Engineer: What is the target, and what does the starting binder look like?

Analyst: The target is a DUF4833 domain-containing protein from Flavobacterium. The binder is an antibody Fv, a VH paired with a VL, and its residues are numbered sequentially along each chain.

Target sequence: MAQKDCNAYRNGKFKLVDAASKTTYLIERKGKLQTESIVGTSDKLDFIVNWIDDCTYSLTPTPKTQEFLKSDLVVYTKIIGINAKELVLVTYIKDVPNSEIEMKVQIID
Starting binder: VH: QVQLVQSGGGLVKPGGSLRLSCAASGFTYYKASMSWIRQAPGKGLEWVSDIHVLSGKTEYADFVKGRLTISRDNVKNSMYLHMNSLRVEDTAVYYCARAVEFLTVWGQGTLVTVSA VL: EIVMTQSPGTLSLSPGETATLSCRASQMVKSNFLAWYQQRRGQAPRLLIYGASNRYTDTPDRFRGSGSGTDFILTISRLEPEDFAVYYCQYDGGYPYTFGQGTKLEIK

Structure prediction before any mutation:
């Protein structure tokens, strides 16, 4: 059983396109910082990244991001699929049943 | 045009119940909130309720207290407003909307009429 | 709760003119949580301005937001026929979210 090389994506730039709502999200992960933005707005949402294992990390909102989202929620994310164009991710809240959401992000560098 | 699809409105007598639905095809942004906003005929916009997409944490306007309940089905990518003990003053068009920071995506609205 | 008060209630103007719409908060608010929405007859609202002064995607440059503290202004220059609609300001810096009562911009 070959483990996916999640380590290659500890840093990177990604795009999440929600075609139904025509909303595009830009995601940059660099070191311990992940920045997310919605195309068409000037605001950026910053999160502190902590890796739990090779393929799982948590996102803790910075105080400024908590104010914007009105939430201090820590989100866990696991990389469950990798190909040349995309990551397949599952996000969830620790100890909250049925909180998992699967998503695909495009790799854009 | 319409990016969230709403259903479930109609005519109901006072004291009755309805469930409003709001569906998003392909919606995957887990840090968003979903909102219900209502507009009585000829009146302005009034916030009703929020639910955080991932956590399911809810917030309600004071006038709602105990009568309206918001819920989310992440598998169906849908949000619901469960309406009970309806009153004539609840007559309005109900909009669902999605917020990350502001209400950037709106449904088409669904009319709820509460009439004796 | 923060109350948002809009004035005027109704503004009657002709195409080509400039509209000035006012929104006052009941107490000091952070501009970064102040938004303006447009609602054309028979349609859902749409976001025009966020953070008091930033135009959202596809908002024409004739729409300008300004102000801070308790007083906010939406200016619409060179009015087009499609601009005759109802405008709402909103503060969303805390619960409950509050909208102004709206300003109806109607053709003279």
């Amino acid at each position: 059983m070959a483990q996916k090389d999640c380590n290659a994506y500890r840093n990177g730039k990604f795009k999440l396109v929600d075609a139904a709502s025509k909303t595009t999200y830009l995601i940059e992960r660099k070191g311990k910082l992940q920045t997310e933005s919605i195309v068409g707005t000037s605001d950026k949402l910053d999160f502190i990244v902590n890796w739990i294992d090779d393929c799982t990390y948590s996102l803790t909102p910075t105080p400024k991001t908590q104010e914007f989202l009105k939430s201090d929620l820590v989100v866990y994310t696991k990389i469950i699929g990798i190909n040349a164009k995309e990551l397949v991710l599952v996000t969830y809240i620790k100890d909250v049943p049925n909180s998992e959401i699967e998503m695909k992000v495009q790799i854009i560098d | 045009q319409v990016q969230l699809v709403q259903s479930g409105g109609g005519l109901v007598k006072p004291g009755g119940s309805l469930r409003l639905s709001c569906a998003a095809s392909g919606f995957t942004y887990y840090k968003a909130s979903m909102s219900w906003i209502r507009q009585a005929p000829g009146k302005g916009l009034e916030w009703v309720s929020d639910i955080h997409v991932l956590s399911g944490k809810t917030e309600y306007a004071d006038f709602v207290k105990g009568r309206l309940t918001i819920s989310r089905d992440n598998v169906k990518n849908s949000m619901y407003l469960h309406m009970n003990s309806l009153r004539v003053e609840d007559t309005a068009v109900y909009y669902c909307a999605r917020a990350v920071e502001f209400l950037t995506v709106w449904g088409q609205g669904t009319l709820v009429t509460v009439s004796a | 709760e923060i109350v948002m008060t809009q004035s005027p209630g109704t503004l009657s103007l002709s195409p080509g003119e400039t509209a000035t719409l006012s929104c006052r908060a009941s107490q000091m608010v952070k501009s970064n949580f102040l938004a303006w929405y447009q609602q054309r007859r028979g349609q859902a609202p749409r976001l025009l301005i966020y953070g008091a002064s930033n135009r959202y995607t596809d908002t024409p440059d004739r729409f300008r937001g300004s102000g801070s503290g308790t007083d906010f202004i939406l200016t619409i220059s060179r009015l087009e026929p499609e601009d005759f609609a109802v405008y709402y300001c909103q503060y969303d810096g805390g619960y409950p979210y509050t909208f102004g009562q709206g300003t109806k911009l109607e053709i003279k």

Everything here, structures and effects alike, is computed: the complexes are predicted and then judged at the binding interface, with nothing measured in a lab.

Engineer: How does the starting design sit?

Analyst: In the model, VH does most of the work. In CDR-H1, Y29 and Y30 hydrogen-bond to the target's E36, and K31 forms a salt bridge with it. In CDR-H2, L54 lies in a greasy patch made by the target's V75, Y92, I93 and I101. In CDR-H3, R98 pairs with the target's D18. VL covers a neighboring helix, with K30 in a salt bridge to the target's E67 and F33 against the target's E67 and F68.

Engineer: Start with two VL edits together, Y50T and N54I. Y50 packs against the target's T41 and its side chain hydrogen-bonds to the backbone of S42, while N54 only grazes S42. Is the Y50T, N54I variant worse at binding than the current lead?

Analyst: No, the two are predicted to be comparable, so the starting design remains the lead. T50 makes no steady contact, and I54 only skims the target's G40 and S42. VH N74 also loses its packing on the target's I101. The likely reading is that this edge of VL contributes little to the predicted binding.

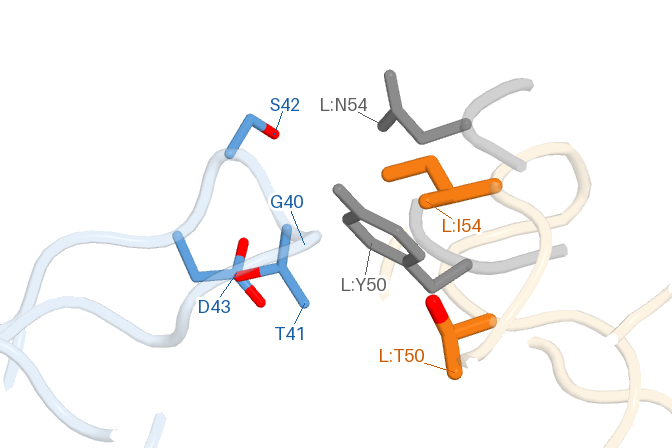
Close-up of VL Y50T and N54I near the target's G40, T41, S42 and D43, with old side chains gray, new ones orange and target residues blue. Only one of the repeated predictions is pictured each time, with dashes for its possible hydrogen bonds; the text goes by what most predictions agree on, which may be fewer bonds.

Engineer: Next is VL F33S. F33 packs against the target's E67 and F68. Does F33S impair binding of this binder to the target?

Analyst: Yes, binding is predicted to be impaired, and the lead is unchanged. The model gives no dependable placement for S33, so there are no new contacts to read. A plausible reason is that a small, polar serine cannot replace the aromatic surface that F33 offers to F68.

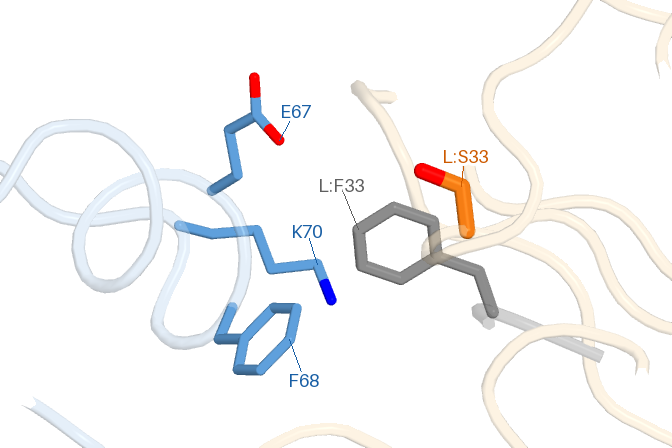
Close-up of VL F33S near the target's E67, F68 and K70.

Engineer: Now three edits: VH Y30F, VH L54F and VL F33L. Y30 hydrogen-bonds to the target's E36 and packs on V75, T91 and M103. L54 sits on V75, Y92, I93 and I101, and F33 on E67 and F68. How would binding shift if the binder took on all three?

Analyst: It would probably not shift, so the lead stays. The predicted pose does change, though. F30 now packs on the target's L16, Y25, E36 and M103, F54 on L16, V17 and D18, and L33 on V96. All three replacements are hydrophobic, which may let the binder settle elsewhere at no net cost, but the result says little about any one edit in the original pose.

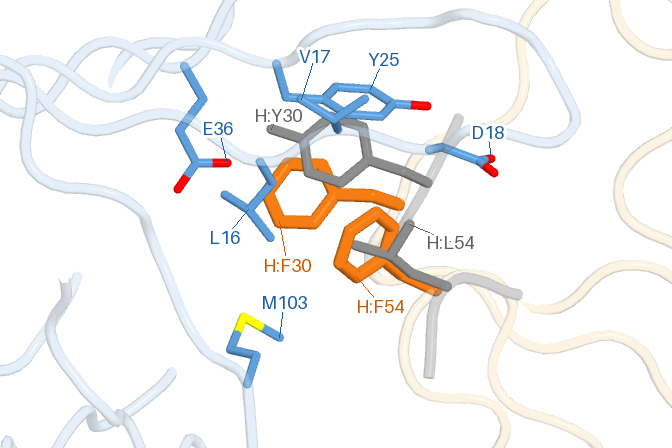
Close-up of VH Y30F and L54F near the target's L16, V17, D18, Y25, E36 and M103, with the old binder laid onto the new pose.

Engineer: Take VH S33R, in CDR-H1. S33 has no steady contact with the target. Is the S33R variant worse at binding than the current lead?

Analyst: No, it is predicted to be better, and it becomes the current lead. R33 packs along the target's K70. Nearby, the H52 side chain gains hydrogen bonds to the backbone of the target's L69 and K70, and L54 adds packing on L73. Two positive charges side by side should not help, so the gain more likely comes from the longer side chain's reach.

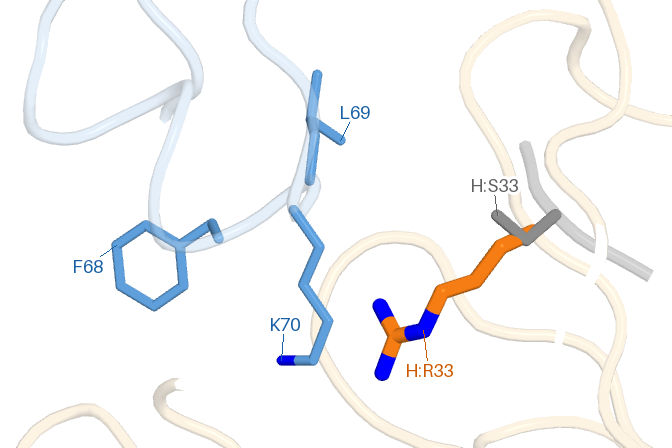
Close-up of VH S33R near the target's F68, L69 and K70.

Engineer: From that lead, VH G26K. G26 is also in CDR-H1 and has no steady target contact. Does G26K impair binding?

Analyst: Yes, the predicted loss is large, and the lead with R33 is kept. K26 has no reliable placement, so the contacts don't explain the drop. One possibility is that a long, charged side chain disturbs a loop that relied on a small, flexible glycine.

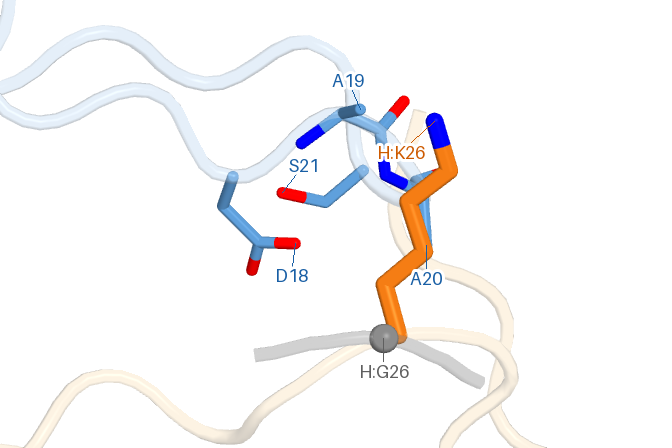
Close-up of VH G26K near the target's D18, A19, A20 and S21, with the variant laid onto the earlier design's pose.

Engineer: Back to position 33, with VH R33Q. R33 packs on the target's K70 despite the like charge. How would binding shift if the binder took on R33Q?

Analyst: It would likely weaken, so R33 stays in the lead. Q33 is not placed with confidence. Glutamine is polar but shorter than arginine, which fits the idea that reach matters here, though no contact confirms it.

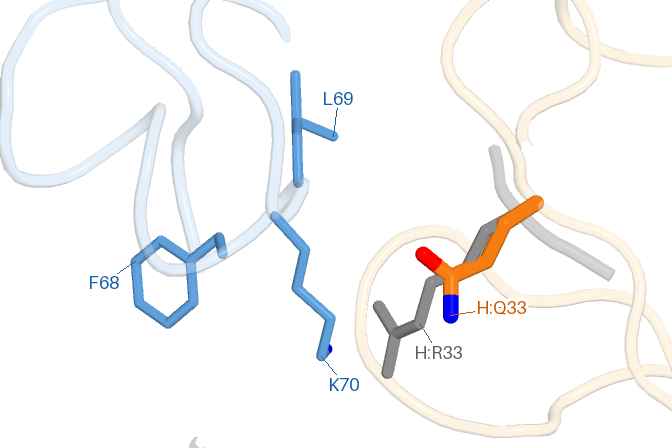
Close-up of VH R33Q near the target's F68, L69 and K70.

Engineer: Now a VH triple: K31L, R33Y and L54I. K31 has its salt bridge to the target's E36 and packs on F47 and L69. R33 lies on K70, and L54 on L73, V75, I93 and I101. Is this variant worse at binding than the current lead?

Analyst: Yes, it is predicted to be far worse, and none of the three edits is kept. None of the new side chains has a trustworthy position. The contacts therefore give no reason, and the blame cannot be divided among the three.

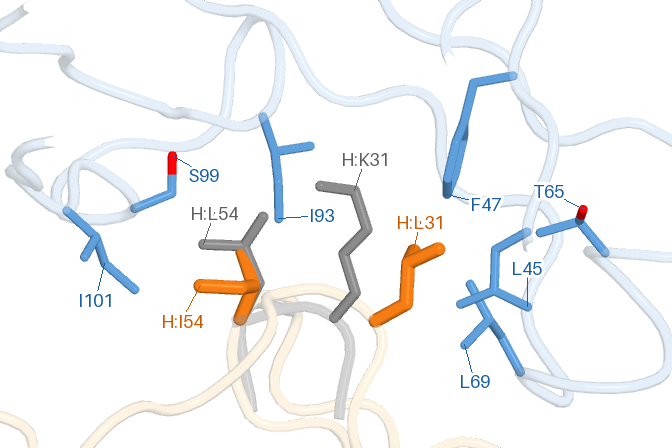
Close-up of VH K31L and L54I near the target's L45, F47, T65, L69, I93, S99 and I101, with the variant laid onto the earlier design's pose.

Engineer: Two VH edits in CDR-H2: L54R and S55K. L54 packs on the target's L73, V75, I93 and I101, and S55 lightly touches L73 and I93. Do L54R and S55K impair binding?

Analyst: Yes, severely, according to the prediction, and the lead is untouched. Neither new residue is placed reliably. The likely trouble is putting positive charge against a largely hydrophobic patch, although the pair doesn't show which edit costs more.

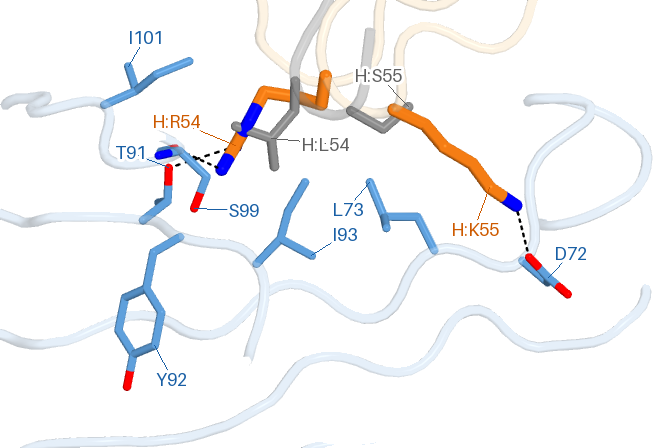
Close-up of VH L54R and S55K near the target's D72, L73, T91, Y92, I93, S99 and I101.

Engineer: Try VH R33Y alone. R33 still packs on the target's K70. How would binding shift if the binder took on R33Y?

Analyst: It would probably weaken by a large margin, so R33 stays. Y33 has no dependable position. Since this edit is harmful by itself, it could account for much of the earlier triple's loss. Tyrosine is bulky but rigid and uncharged, so bulk alone is probably not what this position needs.

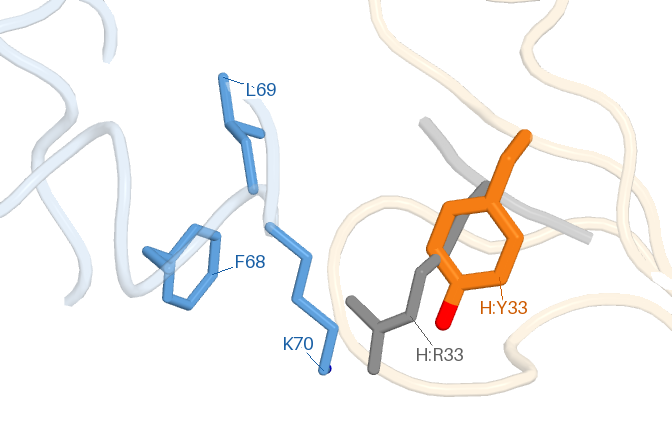
Close-up of VH R33Y near the target's F68, L69 and K70.

Engineer: Next, VH E101L with VL N32E. E101 packs on the target's D43 and F68, with its negative charge close to D43's. N32 packs on F68. Is this variant worse at binding than the current lead?

Analyst: No, it is predicted to be better, and both edits are carried forward. L101 keeps the packing on D43 and F68. E32 still packs on F68 but now lies near the target's E67, another negative charge. L54 loses its contact with L73. Removing the like charge beside D43 is the likelier source of the gain, but the edits came together, so that is unproven.

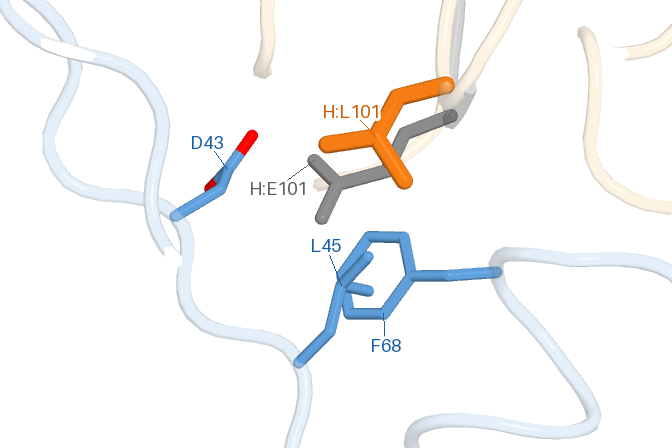
Close-up of VH E101L near the target's D43, L45 and F68.

Engineer: Now VH K31L and L54I, without any change at 33. K31 forms the salt bridge with the target's E36 and packs on F47 and L69. L54 packs on V75, I93 and I101. Does this pair impair binding?

Analyst: No, it is predicted to improve binding, and the pair joins the lead. L31 still packs on F47 and L69, and I54 on T91, Y92, I93 and I101. Y30 now hydrogen-bonds to E36 and packs on it. Leucine probably suits its greasy neighbors well enough to offset the lost salt bridge, though the credit can't be split between the two edits.

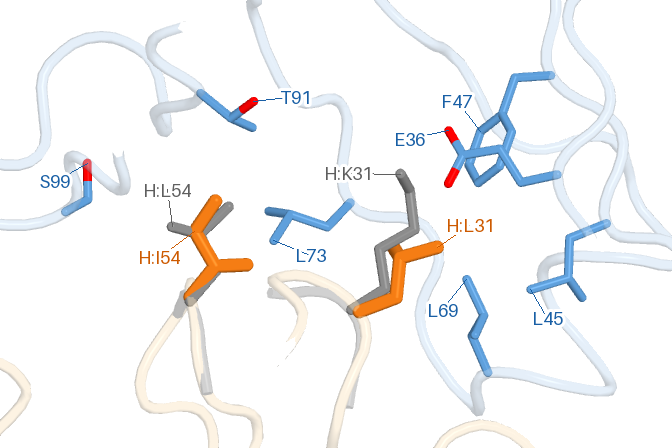
Close-up of VH K31L and L54I near the target's E36, L45, F47, L69, L73, T91 and S99.

Engineer: A VH triple: Y29L, H52S and R98H. Y29 packs on the target's Y25 and hydrogen-bonds to E36. H52 brushes L69, K70 and S71, and R98 makes light contact with D18 and S21. How would binding shift if the binder took on all three?

Analyst: It would likely weaken a great deal, so all three are dropped. The model places none of the new residues with confidence. Leucine has no hydroxyl to bond with E36, which may be part of the loss, but the edits aren't separated.

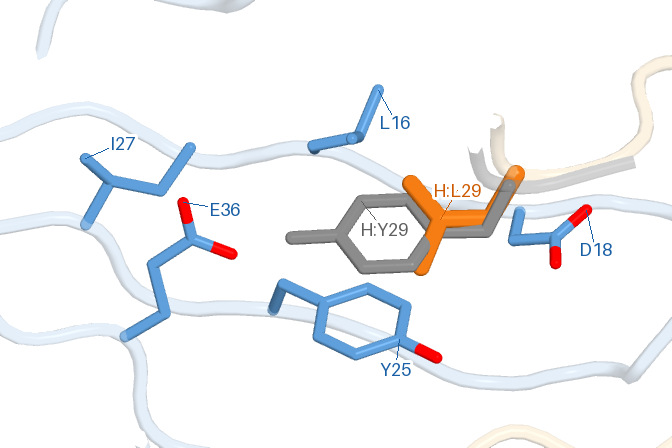
Close-up of VH Y29L near the target's L16, D18, Y25, I27 and E36.

Engineer: Over to VL, with K30L, E32M and Y95F. K30 forms a salt bridge with the target's E67, E32 packs on F68, and Y95 packs on K70. Is this variant worse at binding than the current lead?

Analyst: Yes, it is predicted to be worse, and the lead keeps its VL. L30 and F95 make no steady contact, while M32 still packs on F68. VH V105 gains packing on the target's A20 and S21, and the VL Y56 side chain gains a hydrogen bond to the backbone of S21. Against that, VH L31 loses F47, VH L101 loses D43 and VL F33 loses E67. The missing K30 salt bridge is a likely contributor, but no single edit is isolated.

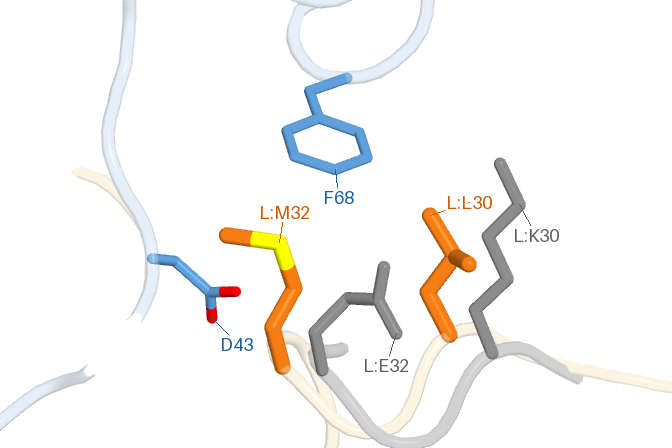
Close-up of VL K30L and E32M near the target's D43 and F68, with the old binder laid onto the new pose.

Engineer: Take VH Y30N. Y30 hydrogen-bonds to the target's E36 and packs on E36, V75, T91 and M103. Does Y30N impair binding?

Analyst: Yes, the prediction is that binding is impaired, so Y30 remains. N30 hydrogen-bonds to T91 and packs on T91, I101 and M103, but its link to E36 is gone. The smaller, polar side chain probably can't make up for the lost aromatic surface and that hydrogen bond.

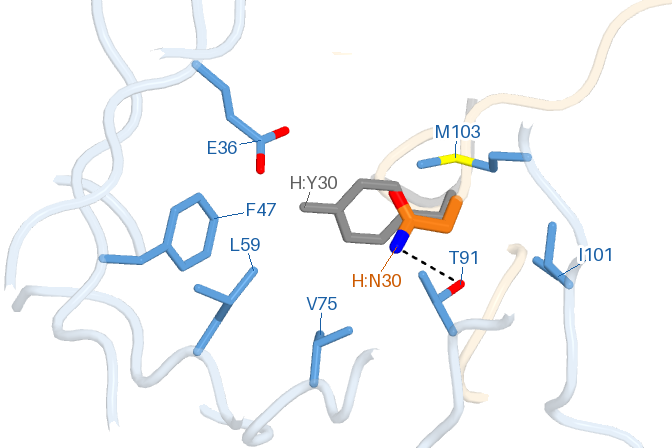
Close-up of VH Y30N near the target's E36, F47, L59, V75, T91, I101 and M103.

Engineer: In CDR-H3, VH F102R. F102 has only slight contact with the target's D43. How would binding shift if the binder took on F102R?

Analyst: It would probably strengthen, and R102 enters the lead. It forms a salt bridge with D43. Opposite charges meeting where there was little contact before is the likely reason.

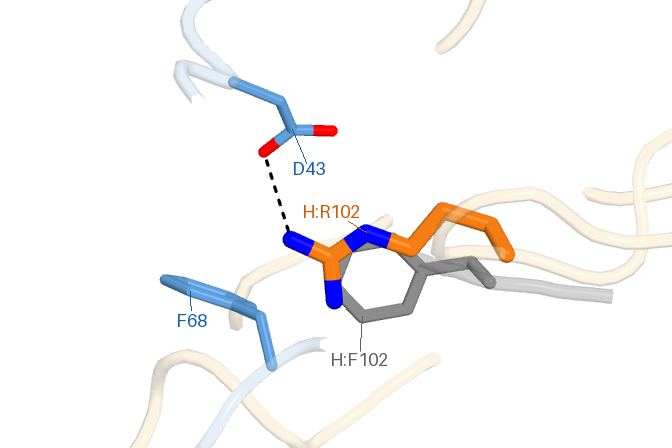
Close-up of VH F102R near the target's D43 and F68.

Engineer: Three edits: VH I54L, VL G94Y and VL Y97L. I54 packs on the target's T91, Y92, I93 and I101, G94 barely reaches K70, and Y97 packs on K70. Is this variant worse at binding than the current lead?

Analyst: No, it is predicted to be better, and all three edits are carried forward. L54 packs on V75, Y92, I93 and I101, L97 stays on K70, and Y94 makes no steady contact. VH V100 gains packing on the target's I38, and VH R33 again lies close to K70, while VL K30 loses its packing on E67. These mixed changes don't clearly explain the gain or show which edit brings it.

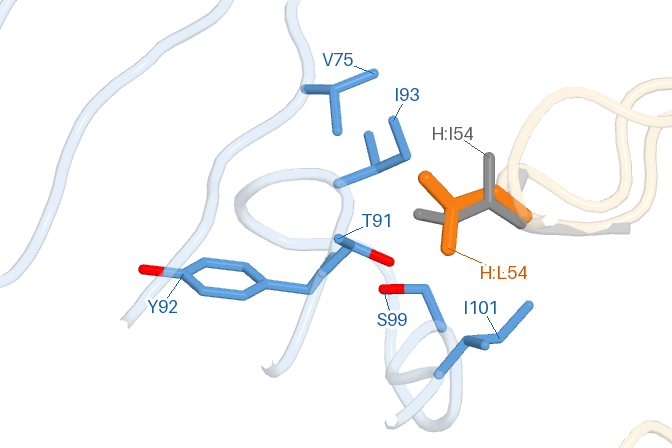
Close-up of VH I54L near the target's V75, T91, Y92, I93, S99 and I101.

Engineer: Two VH edits, H52L and L54I. H52 packs on the target's K70, and L54 on V75, Y92, I93 and I101. Does this pair impair binding?

Analyst: No; binding is predicted to be left intact, without a gain, so H52 and L54 stay. L52 only brushes L69 and S71. I54 packs on V75, T91, Y92, I93, S99 and I101, and VL K30 regains packing on E67. Leucine and isoleucine are similar in size and greasiness, so either probably fits at 54, though opposing effects from the two edits could also cancel.

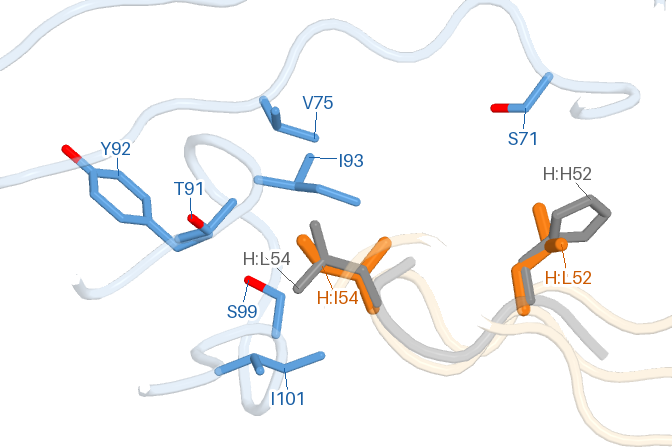
Close-up of VH H52L and L54I near the target's S71, V75, T91, Y92, I93, S99 and I101.

Engineer: Now VL Y56F. Y56 barely meets the target's T41. How would binding shift if the binder took on Y56F?

Analyst: It would probably not shift, so Y56 is kept. F56 touches T41 just as lightly, and VH Q3 loses its packing on A20. The edit removes only a hydroxyl at a spot with little contact, which likely explains the small effect.

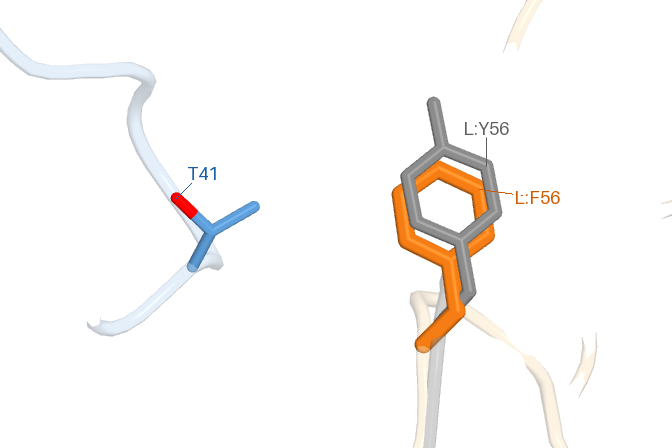
Close-up of VL Y56F near the target's T41.

Engineer: Which design is the overall best?

Analyst: It is the lead set by the I54L, G94Y and Y97L variant. Compared with the start, its VH carries K31L, S33R, E101L and F102R, with L54 back to its original leucine, and its VL carries N32E, G94Y and Y97L. It is predicted to bind far better than the starting design, though whether it binds at all is untested.

Best design: VH: QVQLVQSGGGLVKPGGSLRLSCAASGFTYYLARMSWIRQAPGKGLEWVSDIHVLSGKTEYADFVKGRLTISRDNVKNSMYLHMNSLRVEDTAVYYCARAVLRLTVWGQGTLVTVSA VL: EIVMTQSPGTLSLSPGETATLSCRASQMVKSEFLAWYQQRRGQAPRLLIYGASNRYTDTPDRFRGSGSGTDFILTISRLEPEDFAVYYCQYDGYYPLTFGQGTKLEIK

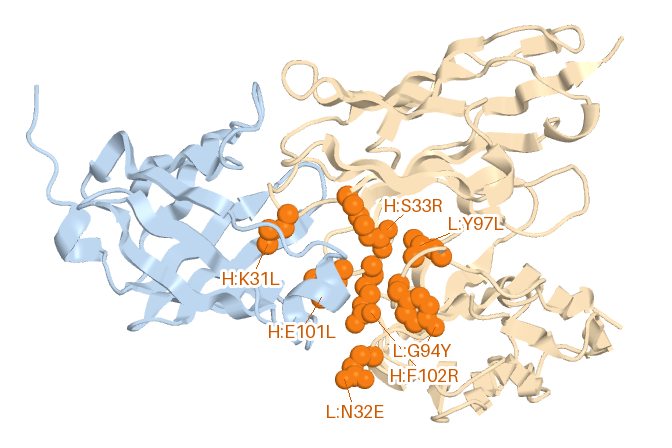
The whole final complex, with the target pale blue, the binder pale orange, and the side chains that differ from the start shown as orange spheres.

Engineer: What does this target want from a binder?

Analyst: The predictions favor a VH-led interface with a greasy center and well-matched charges around it. At VH 54, they favor leucine or isoleucine against the target's V75, Y92, I93 and I101; arginine there, tested alongside S55K, goes with a large loss. At VH 30, tyrosine is favored over asparagine for its aromatic surface and its bond to E36. Phenylalanine is tolerated there only in a combination that shifts the pose. VH 31 appears to accept leucine beside F47 and L69, as long as 33 stays arginine.

VH 33 is the most clearly tested position: arginine beats serine, glutamine and tyrosine, even next to the target's K70. Near D43, arginine at VH 102 is favored, and avoiding negative charge at VH 101 probably helps. On VL, an aromatic at 33 is favored over serine against F68, and K30 is probably worth keeping for E67.

Avoid lysine at VH 26, and be wary of changing VH Y29, H52 and R98 together. The outer VL positions 50, 54 and 56 seem to matter little, so edits there promise less.